Mutations in a minibinder against SecB

The target was the protein-export protein SecB from Thalassospira: MADENTTGAEGAAEQQQQPAANPITIHTQYIKDLSFENPNAPESVALQQQPKINIDVDVEARTTQDQKLHEVTIKINVKADVADKVAFIAELQYGAVVTLNVSDEHRLPVLMIEVPRLLFPYVRKIIADLTADGGFPPLMMQQIDFADLFRKKFAKKMEGQPAGNA

The starting design was a 77-residue minibinder: RTMTLRMNSKGNFSVRIEDDDDGRDPITLEFRADEPDGTIDGAIAEVERYLAKLDPDDDIYRMLKQVLYFLKYFRSQ

This is the structural model for those sequences.
């Protein structure tokens, strides 16, 4: 009997081996928008000082009433300044179409936290390549904890009315 | 019918539900970090008030129920 595919389970192995459907399936990924500005070239490229980097991150999820297809978009805005002048501005909107196999209670946390985490390596590479092509040292973004980003922002509103704006 | 959720690193969260099919105006919920009432509990209460006015068989009810689950997820973090 050549049934080499009875992994992990004894009784009803084929039903227990029926794959747990992937909780997240990424069907396609794409750049929705990409821009780079170096308005003070060539002086900005000959920098002697390290730039000050400000990075804003947005996450967007779109879904329909049948909840079958979802689009998740990471939006990155980078502004680099040297000596109070703009060195560069970079913008990226990076999207993916996904389907989910998770319980209803977990759908939006997965879309807003887990999917962005899976997409982030591609975002990091695009930003690094974009800044390198712009004539600057590659900007290597650190890992973002999307769950902590959500949690800290709500906690901050409770603790002291932060001055942040949309 | 489409639901769009947005969250940014400045702590602003929004939900928009829109559709031309049934002629209803879009529903927009915004929870800004710089507003005094922009708490997670306030957001949950507002969504619950919307849900109380809706037929449970309505697509909008199901969408807002998902938003309620999401907000409660953050509260429990």
């Amino acid at each position: 009997m050549a049934d080499e595919n009875t992994t992990g389970a004894e009784g009803a192995a084929e039903q227990q081996q029926q794959p747990a459907a992937n909780p997240i399936t990424i069907h396609t990924q794409y750049i929705k928008d990409l821009s780079f500005e170096n308005p003070n070239a060539p002086e900005s490229v000959a920098l002697q000082q390290q730039p000050k980097i400000n990075i804003d991150v947005d996450v967007e999820a779109r879904t329909t009433q049948d909840q079958k297809l979802h689009e998740v978009t990471i939006k990155i805005n980078v502004k680099a300044d040297v000596a109070d002048k703009v060195a560069f501005i970079a913008e990226l909107q990076y999207g993916a179409v996904v389907t989910l196999n998770v319980s209803d209670e977990h759908r939006l946390p997965v879309l807003m936290i887990e999917v962005p985490r899976l997409l982030f390596p591609y975002v990091r590479k695009i930003i690094a390549d974009l800044t390198a092509d712009g004539g600057f040292p590659p900007l290597m973004m650190q890992q973002i904890d999307f769950a902590d980003l959500f949690r800290k922002k709500f906690a901050k509103k409770m603790e002291g009315q932060p001055a942040g704006n949309a | 019918r489409t639901m769009t959720l947005r969250m940014n690193s400045k702590g602003n969260f929004s939900v928009r539900i829109e559709d031309d099919d049934d002629g209803r105006d879009p529903i927009t919920l915004e929870f800004r970090a710089d507003e005094p009432d922009g708490t997670i509990d306030g957001a949950i209460a507002e969504v619950e008030r919307y849900l109380a006015k809706l037929d449970p068989d309505d697509d909008i009810y199901r969408m807002l129920k998902q938003v309620l689950y999401f907000l409660k997820y953050f509260r429990s973090q």

The binder's first strand paired with a SecB strand through backbone hydrogen bonds at Val57, Val59, Ala61 and Thr63. Alongside, its second helix covered a hydrophobic patch that included SecB Leu108, Pro109, Met112, Ile113 and Phe150. All structures and effects described here came from modelling, not from experiment. Each design was compared with the parent sequence, meaning the best one up to that point.

The first design combined Asp34Asn, Gln66Thr, Val67Met and Phe74Leu. Asp34 had no stable contact, Gln66 lay against SecB Asp104 and Leu108, Val67 grazed Leu108, and Phe74 met Ile113 and Phe150. Predicted binding was weaker. Thr66 and Met67 both touched SecB Leu108, but Leu74 shifted to Phe154 and binder Phe70 lost Phe150, suggesting poorer coverage of the patch.

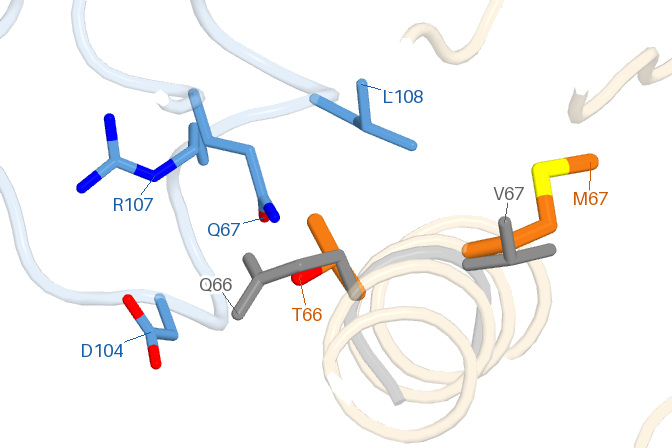
Gln66Thr and Val67Met near SecB Asp104 and Leu108, with old side chains gray, new ones orange and target residues blue. The close-ups each come from a single predicted structure, whose polar contacts are dashed; the description keeps to bonds found in a majority of the models.

Ser9Leu came with Asp34Tyr, Ile40Phe and Met63Leu. Ser9 hydrogen-bonded to the SecB Val57 backbone, Asp34 was free, Ile40 touched SecB Phe154, and Met63 met Thr64 and Gln65. Predicted affinity decreased. Tyr34 and Phe40 added packing, but Leu9 lost both hydrogen bonds to SecB Val57, which may have loosened the end of the strand pairing.

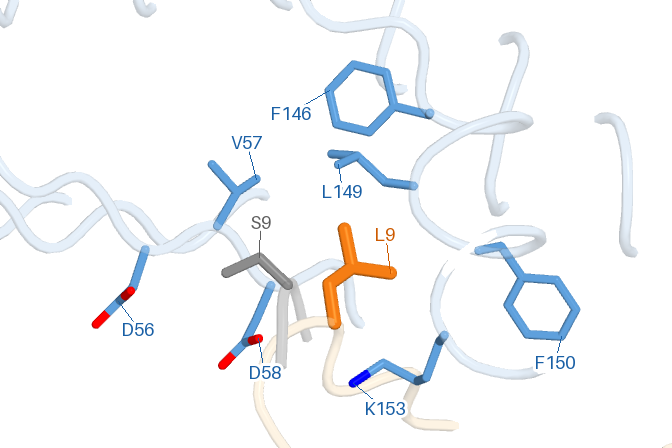
Ser9Leu beside SecB Val57, Leu149 and Lys153.

Next were Leu5His, Lys10Arg, Pro36Asp and Gln77Met. Leu5 rested on SecB Leu108 and Met112, Lys10 formed a salt bridge with SecB Asp56, and the other two had no lasting partners. This design was predicted to bind more weakly. His5 and Arg10 kept the old contacts, although binder Met3 lost some packing. Placing a polar imidazole among hydrophobic side chains was one plausible cost.

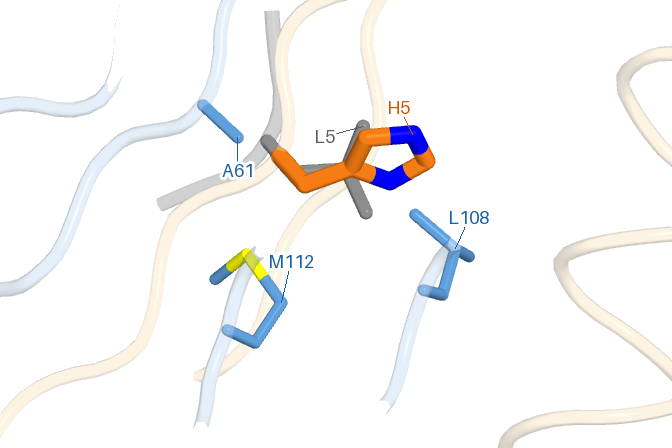
Leu5His with SecB Ala61, Leu108 and Met112.

Leu5Val alone altered the same strand residue, which also made a backbone hydrogen bond to SecB Ala61. Predicted binding was stronger, and this became the parent sequence. Val5 retained the bond and the packing, while binder Val67 settled against SecB Leu108 and binder Phe74 reached Ala147. Valine's β-branched side chain favors strands, and its smaller size may have let the helix sit closer.

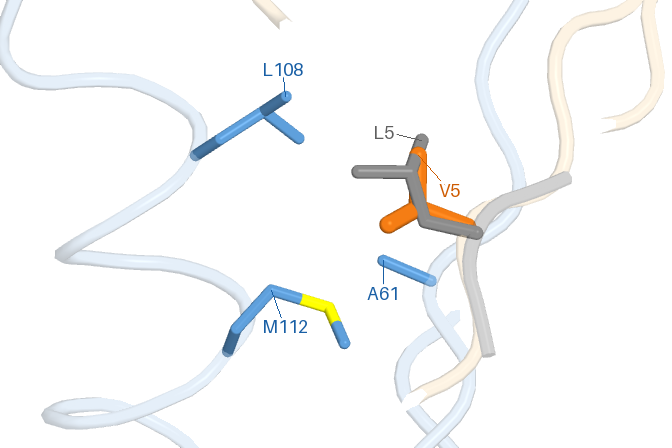
Leu5Val with SecB Ala61, Leu108 and Met112.

Met3Leu, Gly38Tyr, Gln66Met and Phe70Arg followed. Met3 and Gln66 touched SecB Leu108, Gly38 brushed Phe154 and Lys157, and Phe70 spanned Leu108, Pro109 and Met112. Predicted affinity decreased sharply. Arg70 kept only SecB Leu108, Leu3 lost it, and Met66 barely reached it. A charge in the middle of the hydrophobic patch was the likeliest cause, though it was not tried alone.

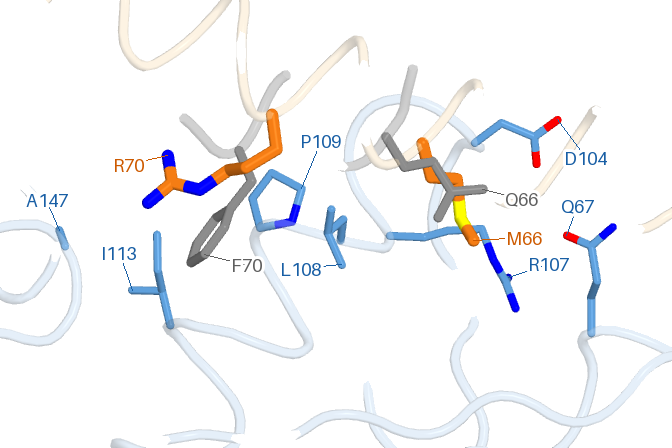
Phe70Arg and Gln66Met near SecB Asp104, Leu108 and Pro109.

Another design carried Met7Val, Phe13Tyr, Asp59Met and Tyr69Leu. Met7 contacted SecB Met112 and Phe150, Phe13 also met Phe150, Tyr69 lay over Asp104 and Glu105, and Asp59 had no steady partner. Binding was predicted to be much weaker. The new residues kept those contacts, though binder Met3 and Gln66 left SecB Leu108. The contacts did not readily explain so large an effect.

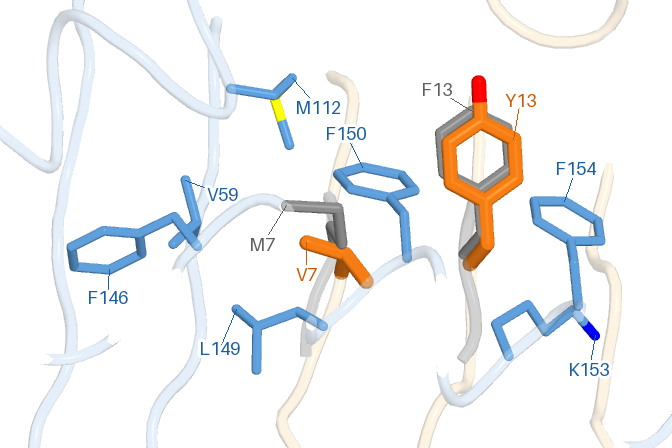
Met7Val and Phe13Tyr near SecB Met112, Leu149 and Phe150.

Ser9Asn was combined with Ala33Gly, Gln66Ile and Phe74Leu. Ser9 bonded to SecB Val57, the Ala33 backbone bonded to Lys157, Gln66 touched Leu108, and Phe74 met Ile113, Ala147 and Phe150. Predicted affinity increased, and all four mutations entered the parent sequence. Asn9 hydrogen-bonded to the backbones of both SecB Ile55 and Val57, and Ile66 packed against Asp104, Arg107 and Leu108. Gly33 and Leu74 had fewer contacts than before, so the gain probably came from positions 9 or 66, although neither was isolated.

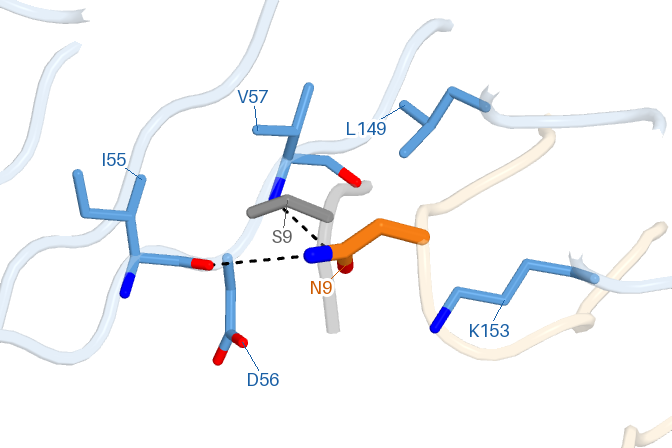
Ser9Asn beside SecB Ile55, Asp56 and Val57.

The next set was Met3Trp, Asn9Met, Lys10Tyr and Pro36Val. Met3 paired with the SecB Thr63 backbone, Asn9 bonded to Ile55 and Val57, Lys10 paired with Asp56, and Pro36 skimmed Asn165. The result was weaker predicted binding. Trp3 gained packing and Tyr10 hydrogen-bonded to SecB Asp56. Met9 kept its backbone pairing but could not replace asparagine's side-chain hydrogen bonds, a likely source of the loss.

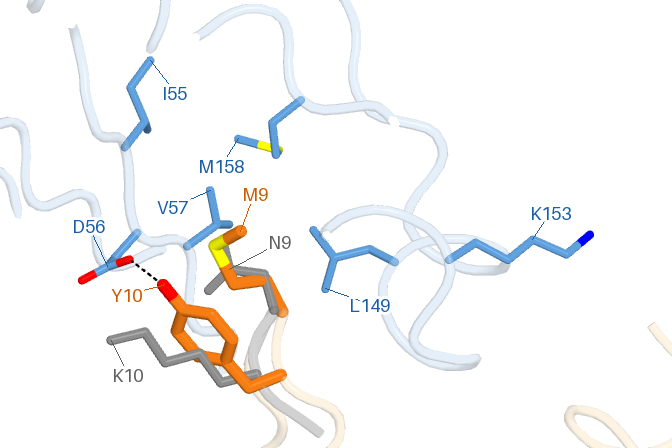
Asn9Met and Lys10Tyr near SecB Ile55, Asp56 and Val57.

Asn9Phe then came with Glu35Asp, Tyr69Glu and Tyr73Lys. Asn9 held the end of the strand pairing, Glu35 was free, Tyr69 covered SecB Asp104 and Glu105, and Tyr73 covered Pro109 and Ile113. There was a large decrease in predicted affinity. Phe9 abandoned SecB Val57 for Met112, Phe150 and Lys153. Glu69 lost contact, perhaps repelled by the acidic pair, and Lys73 barely reached the target. Both strand and helix appeared to suffer.

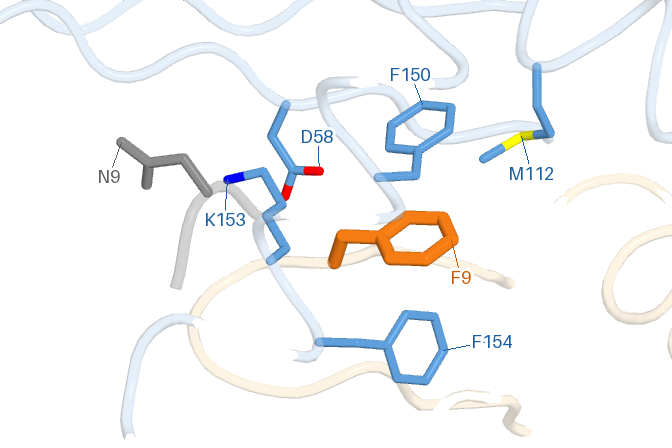
Asn9Phe near SecB Met112, Phe150 and Lys153, with the old binder superimposed on the new pose.

Asp41Arg reversed a charge on the binder's first helix, where it grazed SecB Met158. Predicted binding was essentially unchanged, and the parent sequence was kept. Arg41 made the same marginal contact, apparently with no charged partner to sense the reversal.

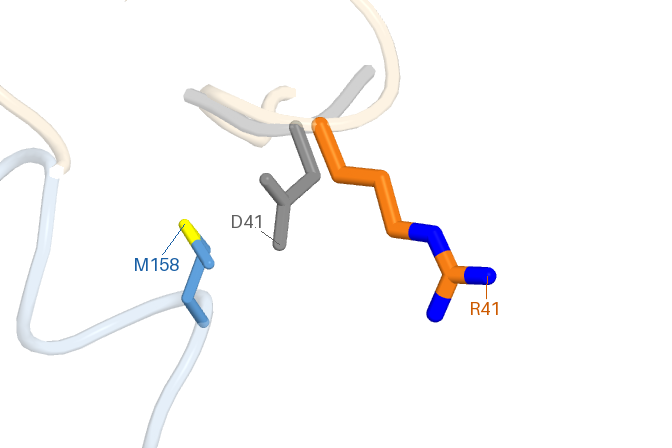
Asp41Arg beside SecB Met158.

Gly38Phe added a ring to a loop that lightly touched SecB Phe154. Predicted affinity stayed about level, and the mutation was not retained. Phe38 packed on SecB Phe154, but binder Val67 lost Leu108, possibly offsetting the gain.

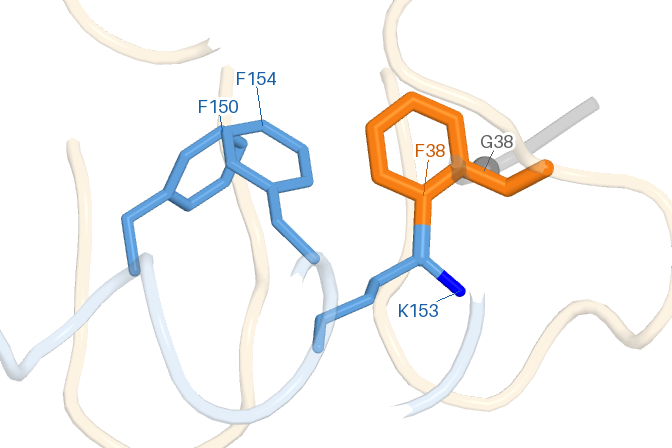
Gly38Phe near SecB Phe150, Lys153 and Phe154.

Gly11Lys, Asp34Ala, Glu35Pro and Phe70Tyr were tried together. Gly11 brushed SecB Lys153, the two acidic residues were free, and Phe70 sat on SecB Leu108, Pro109 and Met112. Predicted binding was far weaker. Tyr70 kept those partners, and Lys11 and Ala34 even added contacts with SecB Phe154. Burying a hydroxyl may have been costly, as may replacing a flexible glycine or introducing proline; the contacts did not settle it.

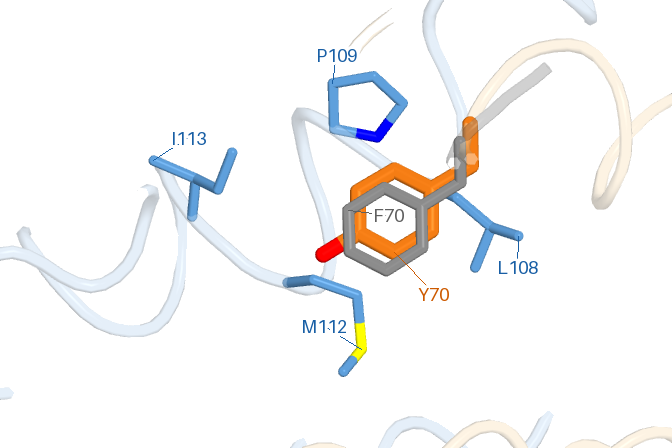
Phe70Tyr against SecB Leu108, Pro109 and Met112.

Asp34Gln neutralized a loop residue with no persistent target contact. It made little difference to predicted affinity and was set aside. Gln34 likewise found no partner.

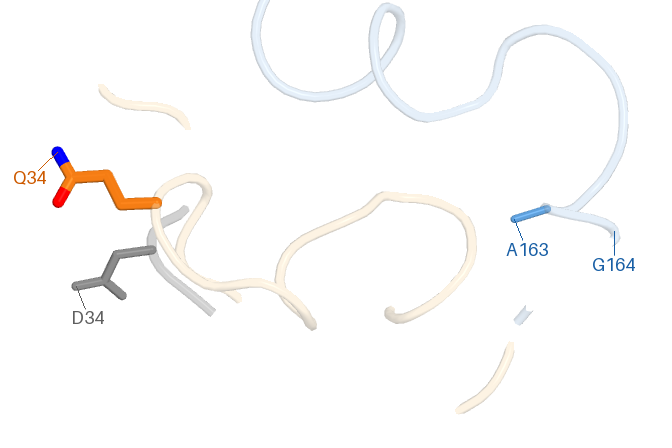
Asp34Gln with SecB Ala163 and Gly164.

Arg1Gln changed the binder's N-terminal residue, which just reached SecB Gln67. Predicted binding was similar, so Arg1 stayed. Gln1 only skimmed SecB Thr63 and Gln65, consistent with a loosely held terminus.

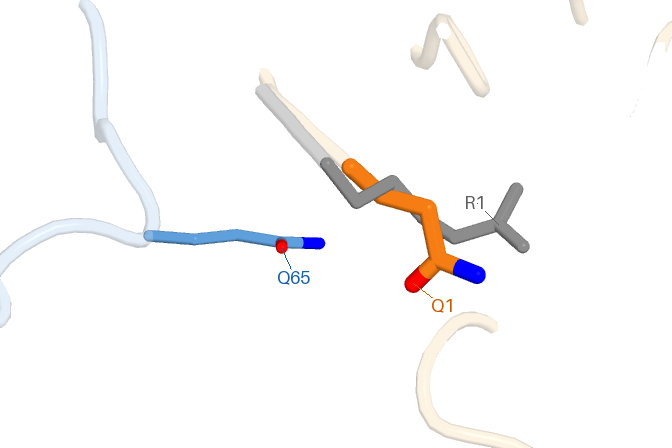
Arg1Gln near SecB Gln65.

Pro56Phe replaced a loop residue that made no steady contact with SecB. Predicted affinity hardly moved, and the parent sequence stood. The new ring also failed to engage the target.

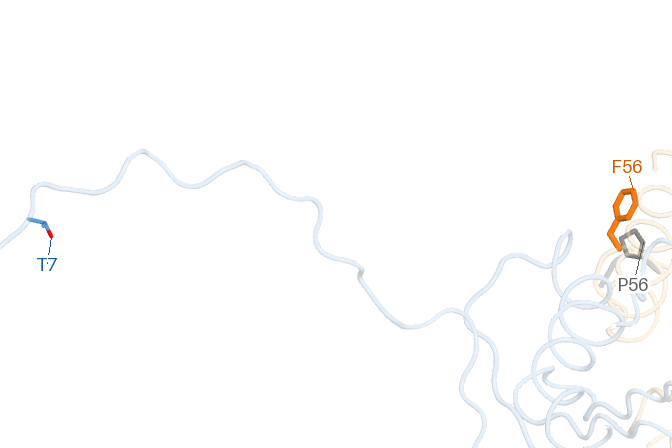
Pro56Phe with SecB Thr7.

Lys10Leu replaced the lysine that paired with SecB Asp56. Predicted binding remained comparable, and Lys10 was kept. The salt bridge disappeared, as did the bond from binder Asn9 to SecB Ile55, while binder Ile40 gained Ala155. Neither lost interaction therefore seemed essential.

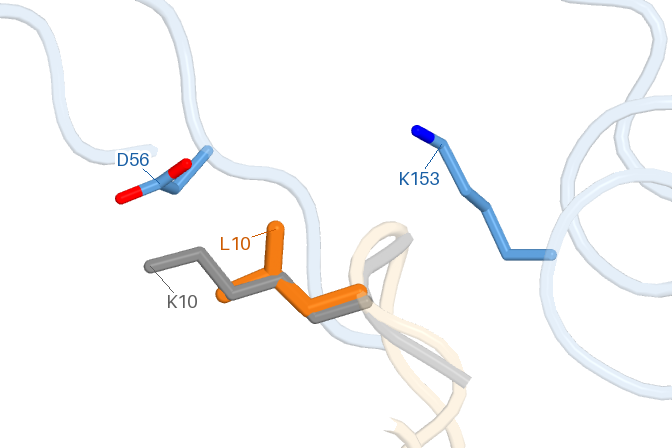
Lys10Leu near SecB Asp56 and Lys153.

The best design overall carried Leu5Val, Ser9Asn, Ala33Gly, Gln66Ile and Phe74Leu, with a confidently modelled interface and stronger predicted binding than the start: RTMTVRMNNKGNFSVRIEDDDDGRDPITLEFRGDEPDGTIDGAIAEVERYLAKLDPDDDIYRMLKIVLYFLKYLRSQ

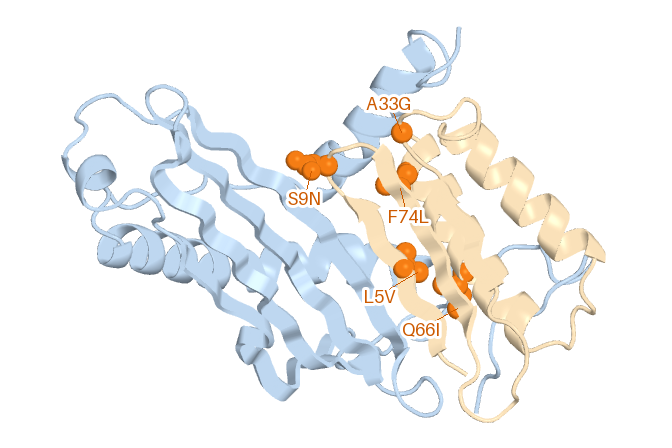
The final complex, with SecB pale blue, the binder pale orange and side chains that differ from the start as orange spheres.

The predictions favored a binder that paired its strand with SecB from Val57 to Thr63 and covered the adjoining hydrophobic patch. On that strand, the clearest preference was a compact, β-branched valine at position 5, facing SecB Leu108 and Met112. The other preferences rested on combined mutations and were less certain. They pointed to methionine at binder position 7 against SecB Phe150, and a small polar residue at 9, such as asparagine, able to bond to the SecB Val57 backbone. On the binder's helix, they favored Ile66 and Phe70 over SecB Leu108, tyrosines at 69 and 73, and a hydrophobic residue at 74 against SecB Phe150.

The predictions argued against bulky hydrophobes at binder position 9, histidine at 5, polar groups at 70 and charges at 69 and 73. Single changes at positions 1, 10, 34, 38, 41 and 56 were tolerated but offered no clear gain in predicted affinity.